# Editing a minibinder against an Archangium pentapeptide repeat protein

The starting design is a 78-residue helical minibinder set against a pentapeptide repeat-containing protein from Archangium. All structures and binding effects here are model predictions, and experiments might show otherwise.

Target sequence: MWPGNIFFENREIEDEQVELAGAEDQLVYFGPNLTLRRCKVVVRVPGSRLIIRQPRLIDCTIEFKQELRNHRGWVSAVLEGCRFKGRMLGCDFGPFPGYSTGGEHGQVENCDFSEARLDACRFHGCDPRTLRMPRWPCFTFVEPSKNAAELSQLEWPGLFGKVVVAGLGAQPASATGLTYHAPSVAKRMGTTPDELRAILEGLDCIIL

Starting design: SDDLSDETKEKYDKLFEMLKEYVEKDKPLDDEEYDKISEIIKELKKENGLKLIEYLRKKADDLSDDTKWRIINMVVIF

Modelled complex:
Amino acid sequence: MWPGNIFFENREIEDEQVELAGAEDQLVYFGPNLTLRRCKVVVRVPGSRLIIRQPRLIDCTIEFKQELRNHRGWVSAVLEGCRFKGRMLGCDFGPFPGYSTGGEHGQVENCDFSEARLDACRFHGCDPRTLRMPRWPCFTFVEPSKNAAELSQLEWPGLFGKVVVAGLGAQPASATGLTYHAPSVAKRMGTTPDELRAILEGLDCIIL
Amino acid sequence: SDDLSDETKEKYDKLFEMLKEYVEKDKPLDDEEYDKISEIIKELKKENGLKLIEYLRKKADDLSDDTKWRIINMVVIF
């Protein structure tokens, strides 16, 4: 029998560094009934051991020491004035009505992702132009489902058009931002960051 | 180029069911699962990545749009 899991719950924490860490077989529960204000949250566990349950983070910095992969738990988090650092792949943030959190959805307000590396990450129920999004070599589709028809009419290099752009129309209406890391996605789609940028720079629906 | 052998269809079907299971469980992958899926996807993408994606899109037609997108996105990110 392993030691019990680690729980951050039923607390208010202010002005501290909070380490989300544990032994290899321990899960870390972040929430419920948890509010952090002006904290530095250092995430040392992989996403597979991180369970997010409606935390409220106010003016916090969140740093992932390992790449966070395919994690949807942040859609339950209330994020206000937060800064994110590290690498995130296939993650979702903000209220996502099509996804059950077992409770309330969160929100993303006045957050800063400019120091993060985001790849295939989605932002729900918030205008990405009101956030500090990572600039090139990341780029963000604003309102991907609404702009999909226009984007599909362009000639995209490699497989980017047929694979990535072709999928934009099926994004849920809640997905108001979709961010890629150009070097990573270009490599997988048989093109280059420069070829993508040449097209992306001319578009009003792109933040880069 | 549009005709897939029965052997290839079986490989694509196996991958589809594996991806659907992981997406529907809605859990982050652990390292062992990640490596296993990554190896399969990389091998099949080398043969013909566009055919793989088009096949998976068709297989996913009866799933919700988000589930379909997440299945395809796993192929995109690996």
């Amino acid at each position: 029998m392993w030691p019990g899991n680690i729980f951050f719950e039923n607390r208010e924490i202010e002005d501290e560094q909070v380490e989300l860490a544990g032994a290899e077989d321990q899960l870390v529960y972040f929430g419920p009934n948890l509010t952090l204000r002006r904290c530095k949250v250092v995430v040392r566990v992989p996403g597979s051991r991180l369970i997010i349950r409606q935390p409220r983070l106010i003016d916090c910095t969140i740093e992932f020491k390992q790449e966070l992969r395919n994690h949807r738990g942040w859609v339950s988090a209330v994020l206000e004035g937060c800064r994110f650092k590290g690498r995130m792949l296939g993650c979702d943030f903000g209220p996502f009505p099509g996804y059950s959190t077992g409770g309330e959805h969160g929100q993303v307000e006045n957050c800063d992702f400019s120091e993060a590396r985001l790849d295939a990450c989605r932002f729900h129920g918030c205008d990405p132009r009101t956030l500090r999004m990572p600039r090139w070599p990341c780029f963000t589709f604003v309102e991907p489902s609404k702009n999909a028809a226009e984007l599909s009419q362009l000639e995209w290099p490699g497989l980017f058009g047929k694979v990535v752009v072709a999928g934009l129309g099926a994004q849920p209406a809640s997905a108001t931002g979709l961010t890629y890391h150009a070097p990573s996605v270009a490599k997988r789609m048989g093109t280059t960051p420069d070829e993508l940028r040449a097209i992306l720079e001319g578009l009003d629906c792109i933040i880069l | 180029s549009d005709d897939l052998s029965d052997e290839t269809k079986e490989k694509y079907d196996k991958l589809f069911e594996m991806l659907k299971e992981y997406v529907e469980k809605d859990k982050p992958l652990d390292d062992e699962e990640y490596d296993k899926i990554s190896e399969i996807i990389k091998e099949l993408k080398k043969e013909n990545g566009l055919k793989l994606i088009e096949y998976l899109r068709k297989k996913a037609d009866d799933l919700s749009d988000d589930t379909k997108w997440r299945i395809i996105n796993m192929v995109v990110i690996f």

On the binder's fourth helix, Asp66 forms salt bridges with target Arg72 and Arg122, Trp69 lies against target Arg122, Gln171 and Leu178, and Ile77 meets target Leu89. The third helix rests Leu50 and Ile53 on target Lys162 and Val163, whose backbone takes hydrogen bonds from binder Arg57. In a binder loop, Asp26 pairs with target Arg72, and Pro28 sits against target Gly47, Ser48 and His71.

## Trial 1

The binder takes aspartate in place of Glu21 and phenylalanine in place of Met74, and its predicted binding is stronger than the starting design's. Position 21 stays clear of the target. The new ring on the fourth helix grazes target Asn70, where methionine had no lasting contact, and binder Leu29 settles against target Arg69 and Asn70. A better fit along this target loop may explain the gain. Both edits enter the working design.

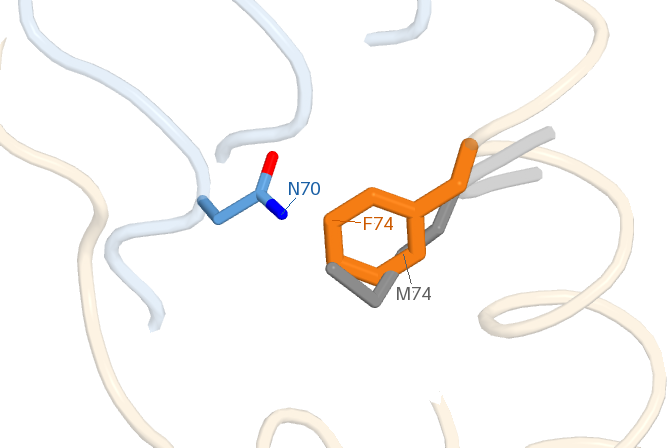
Phenylalanine in place of Met74 near target Asn70, with the old side chain gray, the new one orange and target residues blue. Each close-up shows one of several predicted models, with close polar atoms joined by dashes; some don't hold up in repeat predictions, and the text doesn't count them.

## Trial 2

Threonine in place of Pro28 and tryptophan in place of Asn73 appear, in the model, to compromise binding severely. Thr28 keeps proline's partners, and Trp73 reaches target Asn70, Leu89, Gly90 and Ala120, but binder Leu29 loses its hold. Losing proline's rigidity or inserting a bulky ring could unsettle the loop. Neither edit is kept.

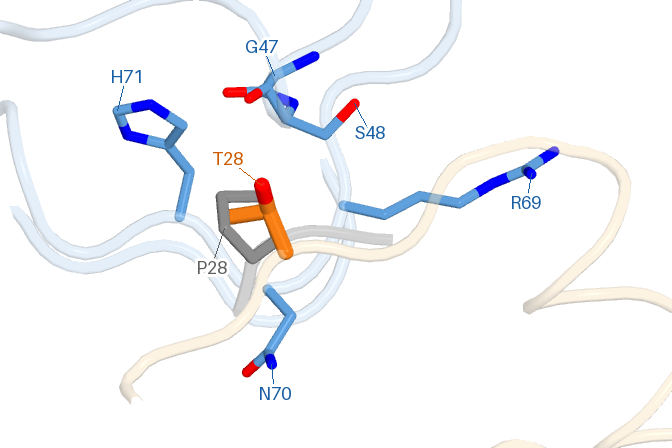
Threonine in place of Pro28, with target Gly47, Ser48, Asn70 and His71.

## Trial 3

With glutamate in place of Lys27, aspartate in place of Glu39 and asparagine in place of Val76, the complex is predicted to form far less readily. Position 27 loses a glancing contact with target Asn70, and position 39 has none either way. On the fourth helix, Asn76 trades valine's contact with target Val164 for Met189 and a backbone hydrogen bond to Arg188. A polar amide may suit these greasy neighbors poorly. The working design stands.

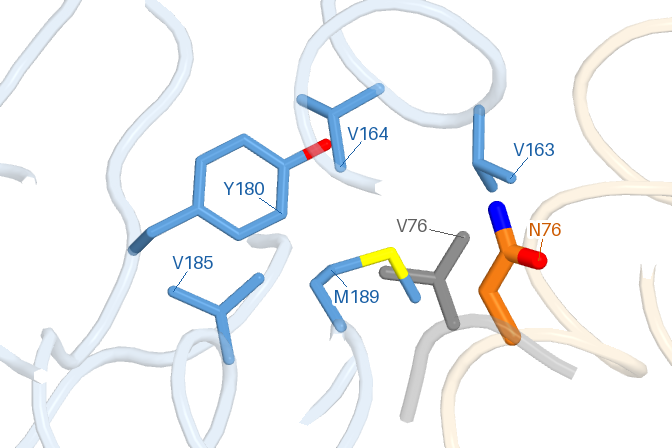
Asparagine in place of Val76, with target Val163, Val164 and Met189.

## Trial 4

Leucine in place of Gly49, leucine in place of Glu54 and methionine in place of Phe78 compare favorably with the working design in predicted binding. On the third helix, Leu49 reaches target Leu159, adding a hydrophobic contact that glycine cannot offer. Leu54 finds no partner, and Met78 only brushes target Arg188, as phenylalanine did. Binder Asp26 regains its salt bridge to target Arg72, while binder Leu29 loosens. Leu49 is a plausible contributor, and all three edits carry forward.

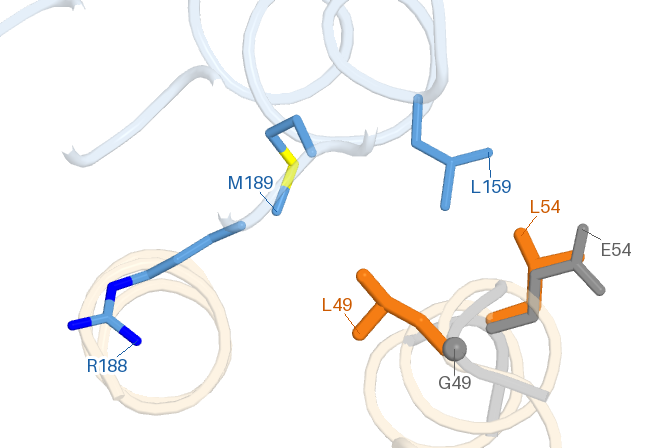
Leucine in place of both Gly49 and Glu54, with target Leu159, Arg188 and Met189.

## Trial 5

Glutamate in place of Lys45, alanine in place of Leu50 and glutamate in place of Asp66 are together predicted to be affinity-neutral. Glu45 gains a salt bridge to target Arg188, while Ala50 keeps target Leu159 but loses Lys162. Glu66 preserves the bridges to target Arg72 and Arg122 and adds contact with Phe96, so either acid seems to fit. Gains and losses may cancel, and the working design is unchanged.

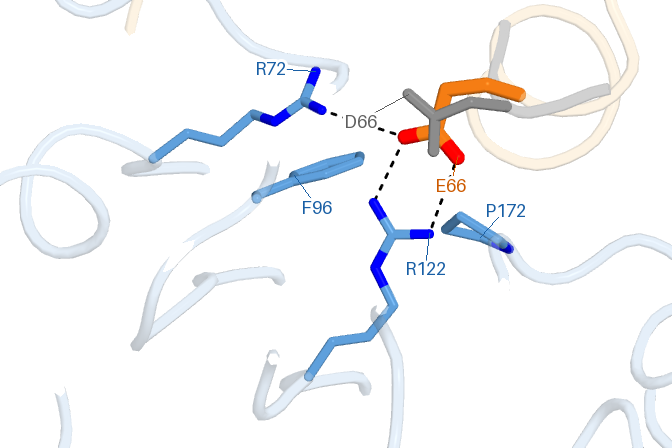
Glutamate in place of Asp66, with target Arg72, Phe96 and Arg122.

## Trial 6

For the binder carrying tyrosine in place of Phe16 and asparagine in place of Val76, modelled association is disfavored relative to the working design. Position 16 lies off the interface. Val76 lightly touches target Val163, Val164, Val185, Arg188 and Met189, a largely nonpolar patch, whereas Asn76 holds only a backbone hydrogen bond to Arg188. Binder Trp69 also leaves target Leu178. The edits are dropped.

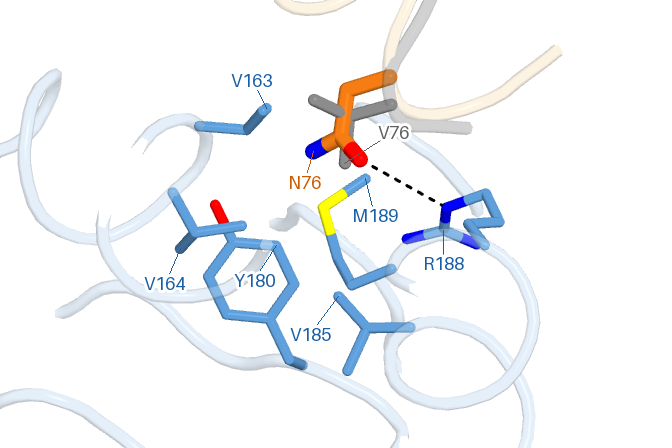
Asparagine in place of Val76, with target Val164, Val185, Arg188 and Met189.

## Trial 7

This variant has valine in place of Ile53, proline in place of Asp65 and asparagine in place of Val76, and its computed binding is weaker. Val53 still meets target Val163, and Pro65 still meets target Ala170. Asn76 hydrogen-bonds to target Arg188, but binder Asp31 loses its salt bridge to target Arg69, and binder Leu50 slips off target Leu159. The polar gain seems not to cover those losses, and nothing is kept.

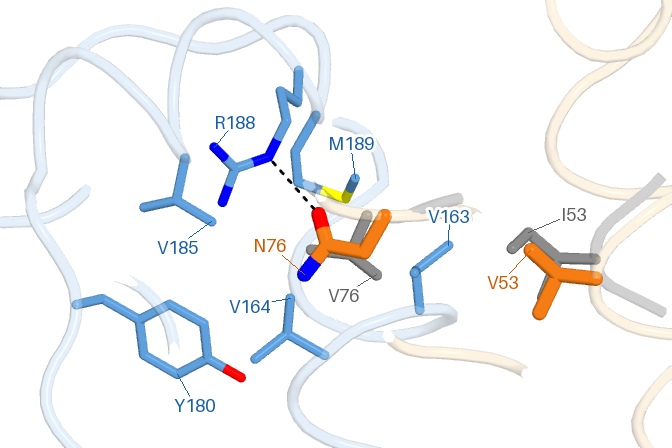
Asparagine in place of Val76 and valine in place of Ile53, with target Val163, Val164 and Arg188.

## Trial 8

Asparagine in place of Val76 and valine in place of Met78 look highly damaging to predicted binding. Asn76 again makes its backbone hydrogen bond to target Arg188, which the shorter terminal residue no longer reaches. Farther off, binder Asp26 and Pro28 lose target Arg72 and His71 respectively, suggesting that the whole binder shifts. Both edits are discarded.

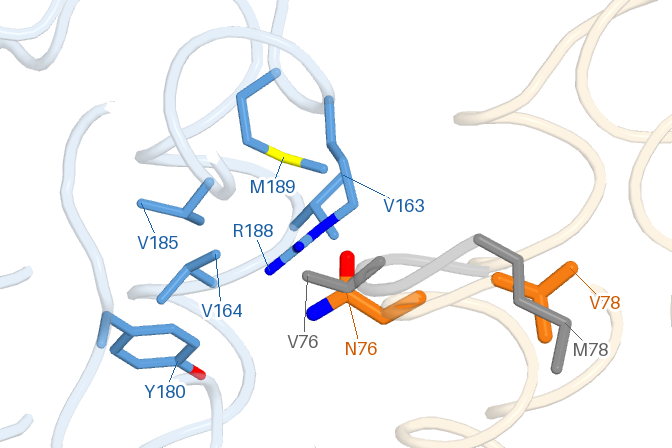
Asparagine in place of Val76 and valine in place of Met78, with target Val185, Arg188 and Met189.

## Trial 9

Given leucine in place of Ile40 and asparagine in place of Val76, the complex is expected to form much less readily. The model cannot place this variant reliably, so its contacts offer no explanation. Ile40, on the second helix, had no lasting contact with the target, so any effect there is probably indirect. The working design stays.

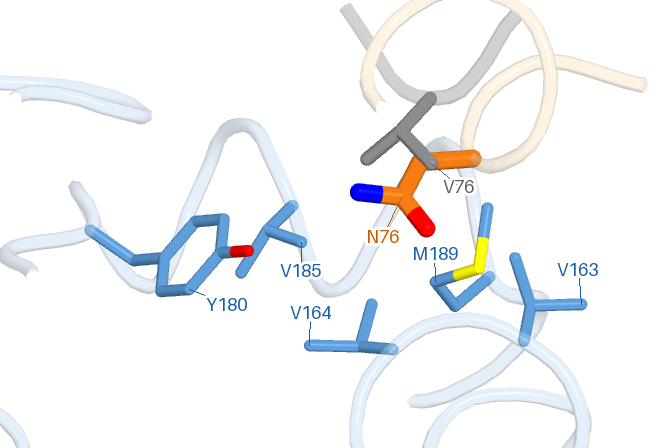
Asparagine in place of Val76, overlaid on the earlier design's pose, with target Val163, Val164 and Met189.

## Trial 10

Alanine in place of Leu29, glutamate in place of Tyr34 and glutamate in place of Val76 fall far below the working design in predicted binding. Ala29 no longer grazes target Asn70, and Glu34 swaps the ring's contact with target Arg69 for a hydrogen bond to Asn70. Glu76 forms a salt bridge with target Arg188 and lies against Val163 and Met189, perhaps an awkward setting for a charge. Binder Asp26 loses both target Arg72 and Tyr99. None of this is retained.

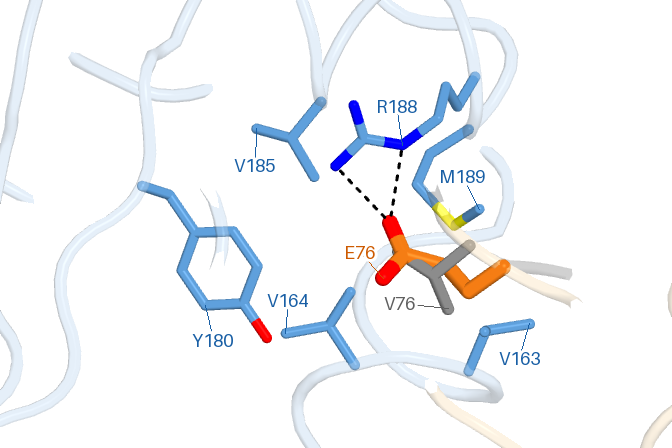
Glutamate in place of Val76, with target Val163, Arg188 and Met189.

## Trial 11

Isoleucine in place of Glu47, proline in place of Asp65 and asparagine in place of Val76 come out as affinity-reducing in the prediction. Position 47 remains out of contact, Pro65 keeps target Ala170, and Asn76 hydrogen-bonds to target Arg188. Binder Trp69 parts from target Leu178, which may reflect a poorer seat for the fourth helix. The edits are set aside.

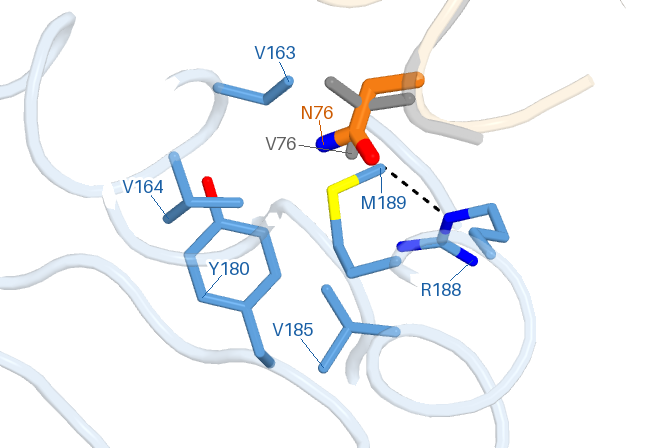
Asparagine in place of Val76, with target Val163, Val185 and Arg188.

## Trial 12

With glycine in place of Leu49 and lysine in place of Asp65, the model favors association less than for the working design. Glycine gives up target Leu159, while Lys65 keeps target Ala170. This fits a useful role for Leu49, although reversing a charge beside the target's arginine-rich surface could also cost something. Leu49 and Asp65 stay.

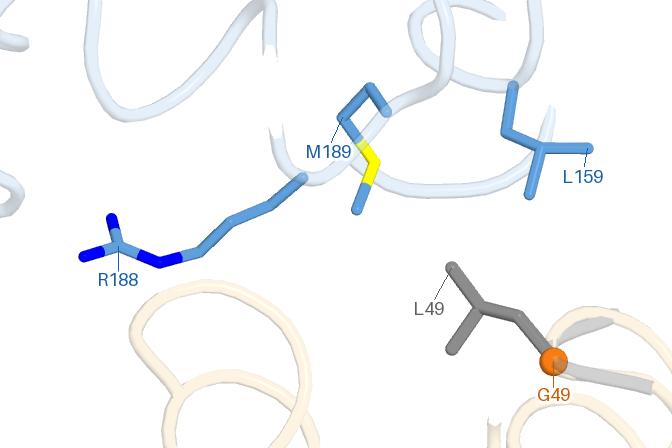
Glycine in place of Leu49, with target Leu159, Arg188 and Met189.

## Trial 13

The variant with glycine in place of Asp62 and asparagine in place of Val76 has weaker predicted binding. Position 62, in a loop, does not engage the target. Asn76 bonds to target Arg188, yet binder Leu50 and Trp69 lose target Leu159 and Leu178 respectively. Again, hydrogen bonding seems a poor exchange for hydrophobic contact, and the edits are dropped.

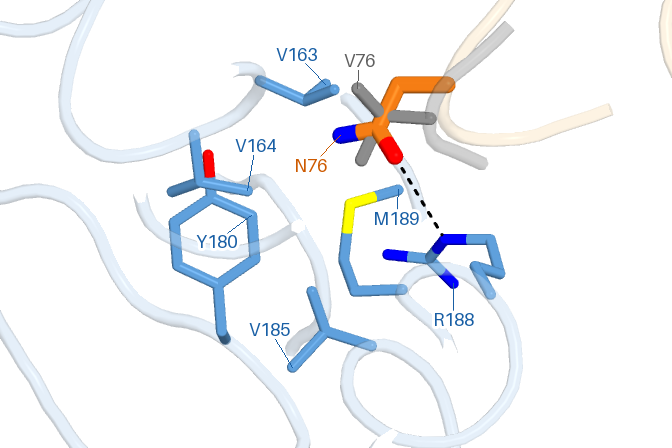
Asparagine in place of Val76, with target Val164, Arg188 and Met189.

## Trial 14

Valine in place of Ile72 and asparagine in place of Val76 appear to reduce modelled binding. Binder position 72 makes no lasting contact with either side chain, and Asn76 exchanges valine's light contacts for hydrogen bonds to target Arg188. Asparagine is never tested alone, but its recurrence with different companions suggests it is a liability. The working design is unchanged.

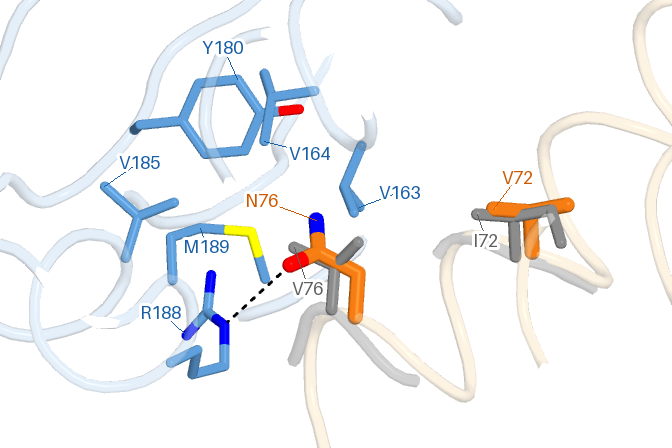
Asparagine in place of Val76 and valine in place of Ile72, with target Val163, Val164 and Arg188.

## Trial 15

With alanine in place of Arg57 and aspartate in place of Arg70, the predicted complex forms far less readily. Asp70 turns a like-charge encounter with target Arg72 into a salt bridge, but binder Asp26 loses its own bridge to that arginine. Ala57 forfeits the hydrogen bonds to the backbone of target Lys162 and Val163. Losing that anchor may outweigh the improved charge pairing. Both arginines stay.

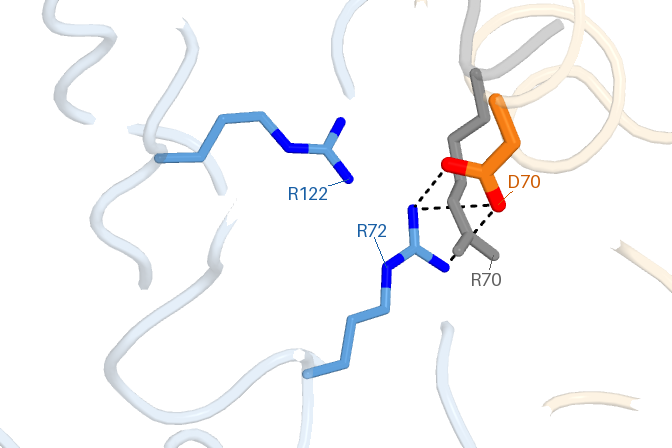
Aspartate in place of Arg70, with target Arg72 and Arg122.

## Trial 16

Isoleucine in place of Asp65, tryptophan in place of Asp66 and glutamine in place of Asn73 predict much poorer binding than the working design. Ile65 keeps target Ala170, and Gln73 gains a hydrogen bond to the backbone of target Ala120. Trp66 spreads over target Arg72, Phe96, Tyr99 and Arg122 but cannot replace the salt bridges, probably the main cost. These edits are not kept.

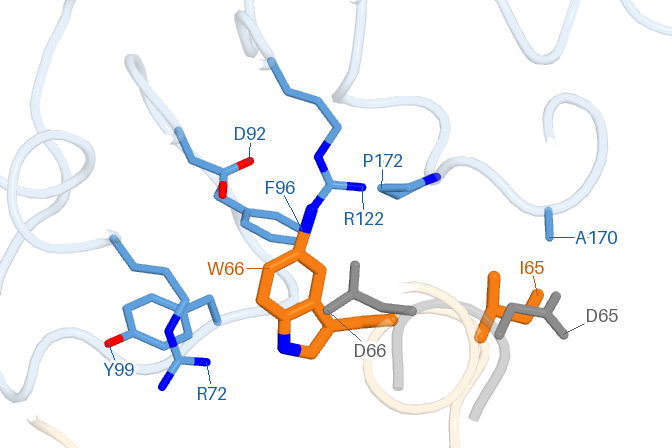
Tryptophan in place of Asp66 and isoleucine in place of Asp65, with target Arg72, Phe96, Arg122 and Ala170.

## What the target wants

The best design overall comes from trial 4 and carries Asp21, Leu49, Leu54, Phe74 and Met78. Its predicted binding is far better than the starting design's, and its interface is modelled with confidence.

Final design: SDDLSDETKEKYDKLFEMLKDYVEKDKPLDDEEYDKISEIIKELKKENLLKLILYLRKKADDLSDDTKWRIINFVVIM

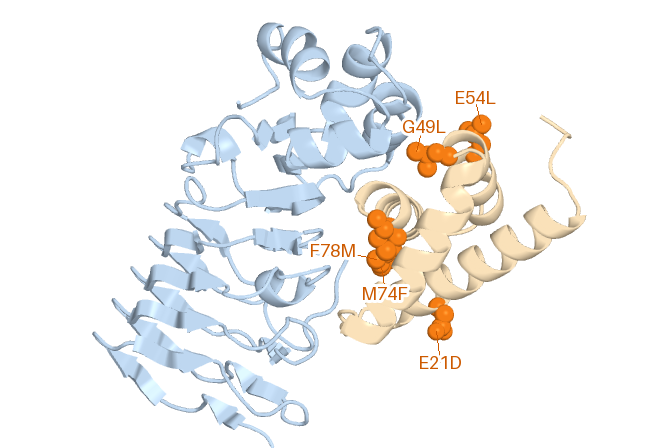
The whole final complex, with the target pale blue, the binder pale orange and side chains that differ from the start as orange spheres.

Since edits always come in groups, individual preferences are inferences. The predictions favor acids facing the target's arginines: binder Asp26 against Arg72, Asp31 against Arg69, and aspartate or glutamate at 66 against Arg72 and Arg122. They favor hydrophobic side chains at binder positions 49 and 53, covering target Leu159 and Val163, with binder Arg57 gripping the nearby backbone. Binder Pro28, Tyr34, Trp69, Phe74 and Ile77 supply further packing, and position 76 seems best left as nonpolar valine.

The predictions argue against asparagine or glutamate at binder position 76, bulk in place of the acid at 66, and disturbing the loop around Asp26 and Pro28. A new hydrogen bond or salt bridge is not enough to improve predicted binding here, particularly when established contacts are lost along the way.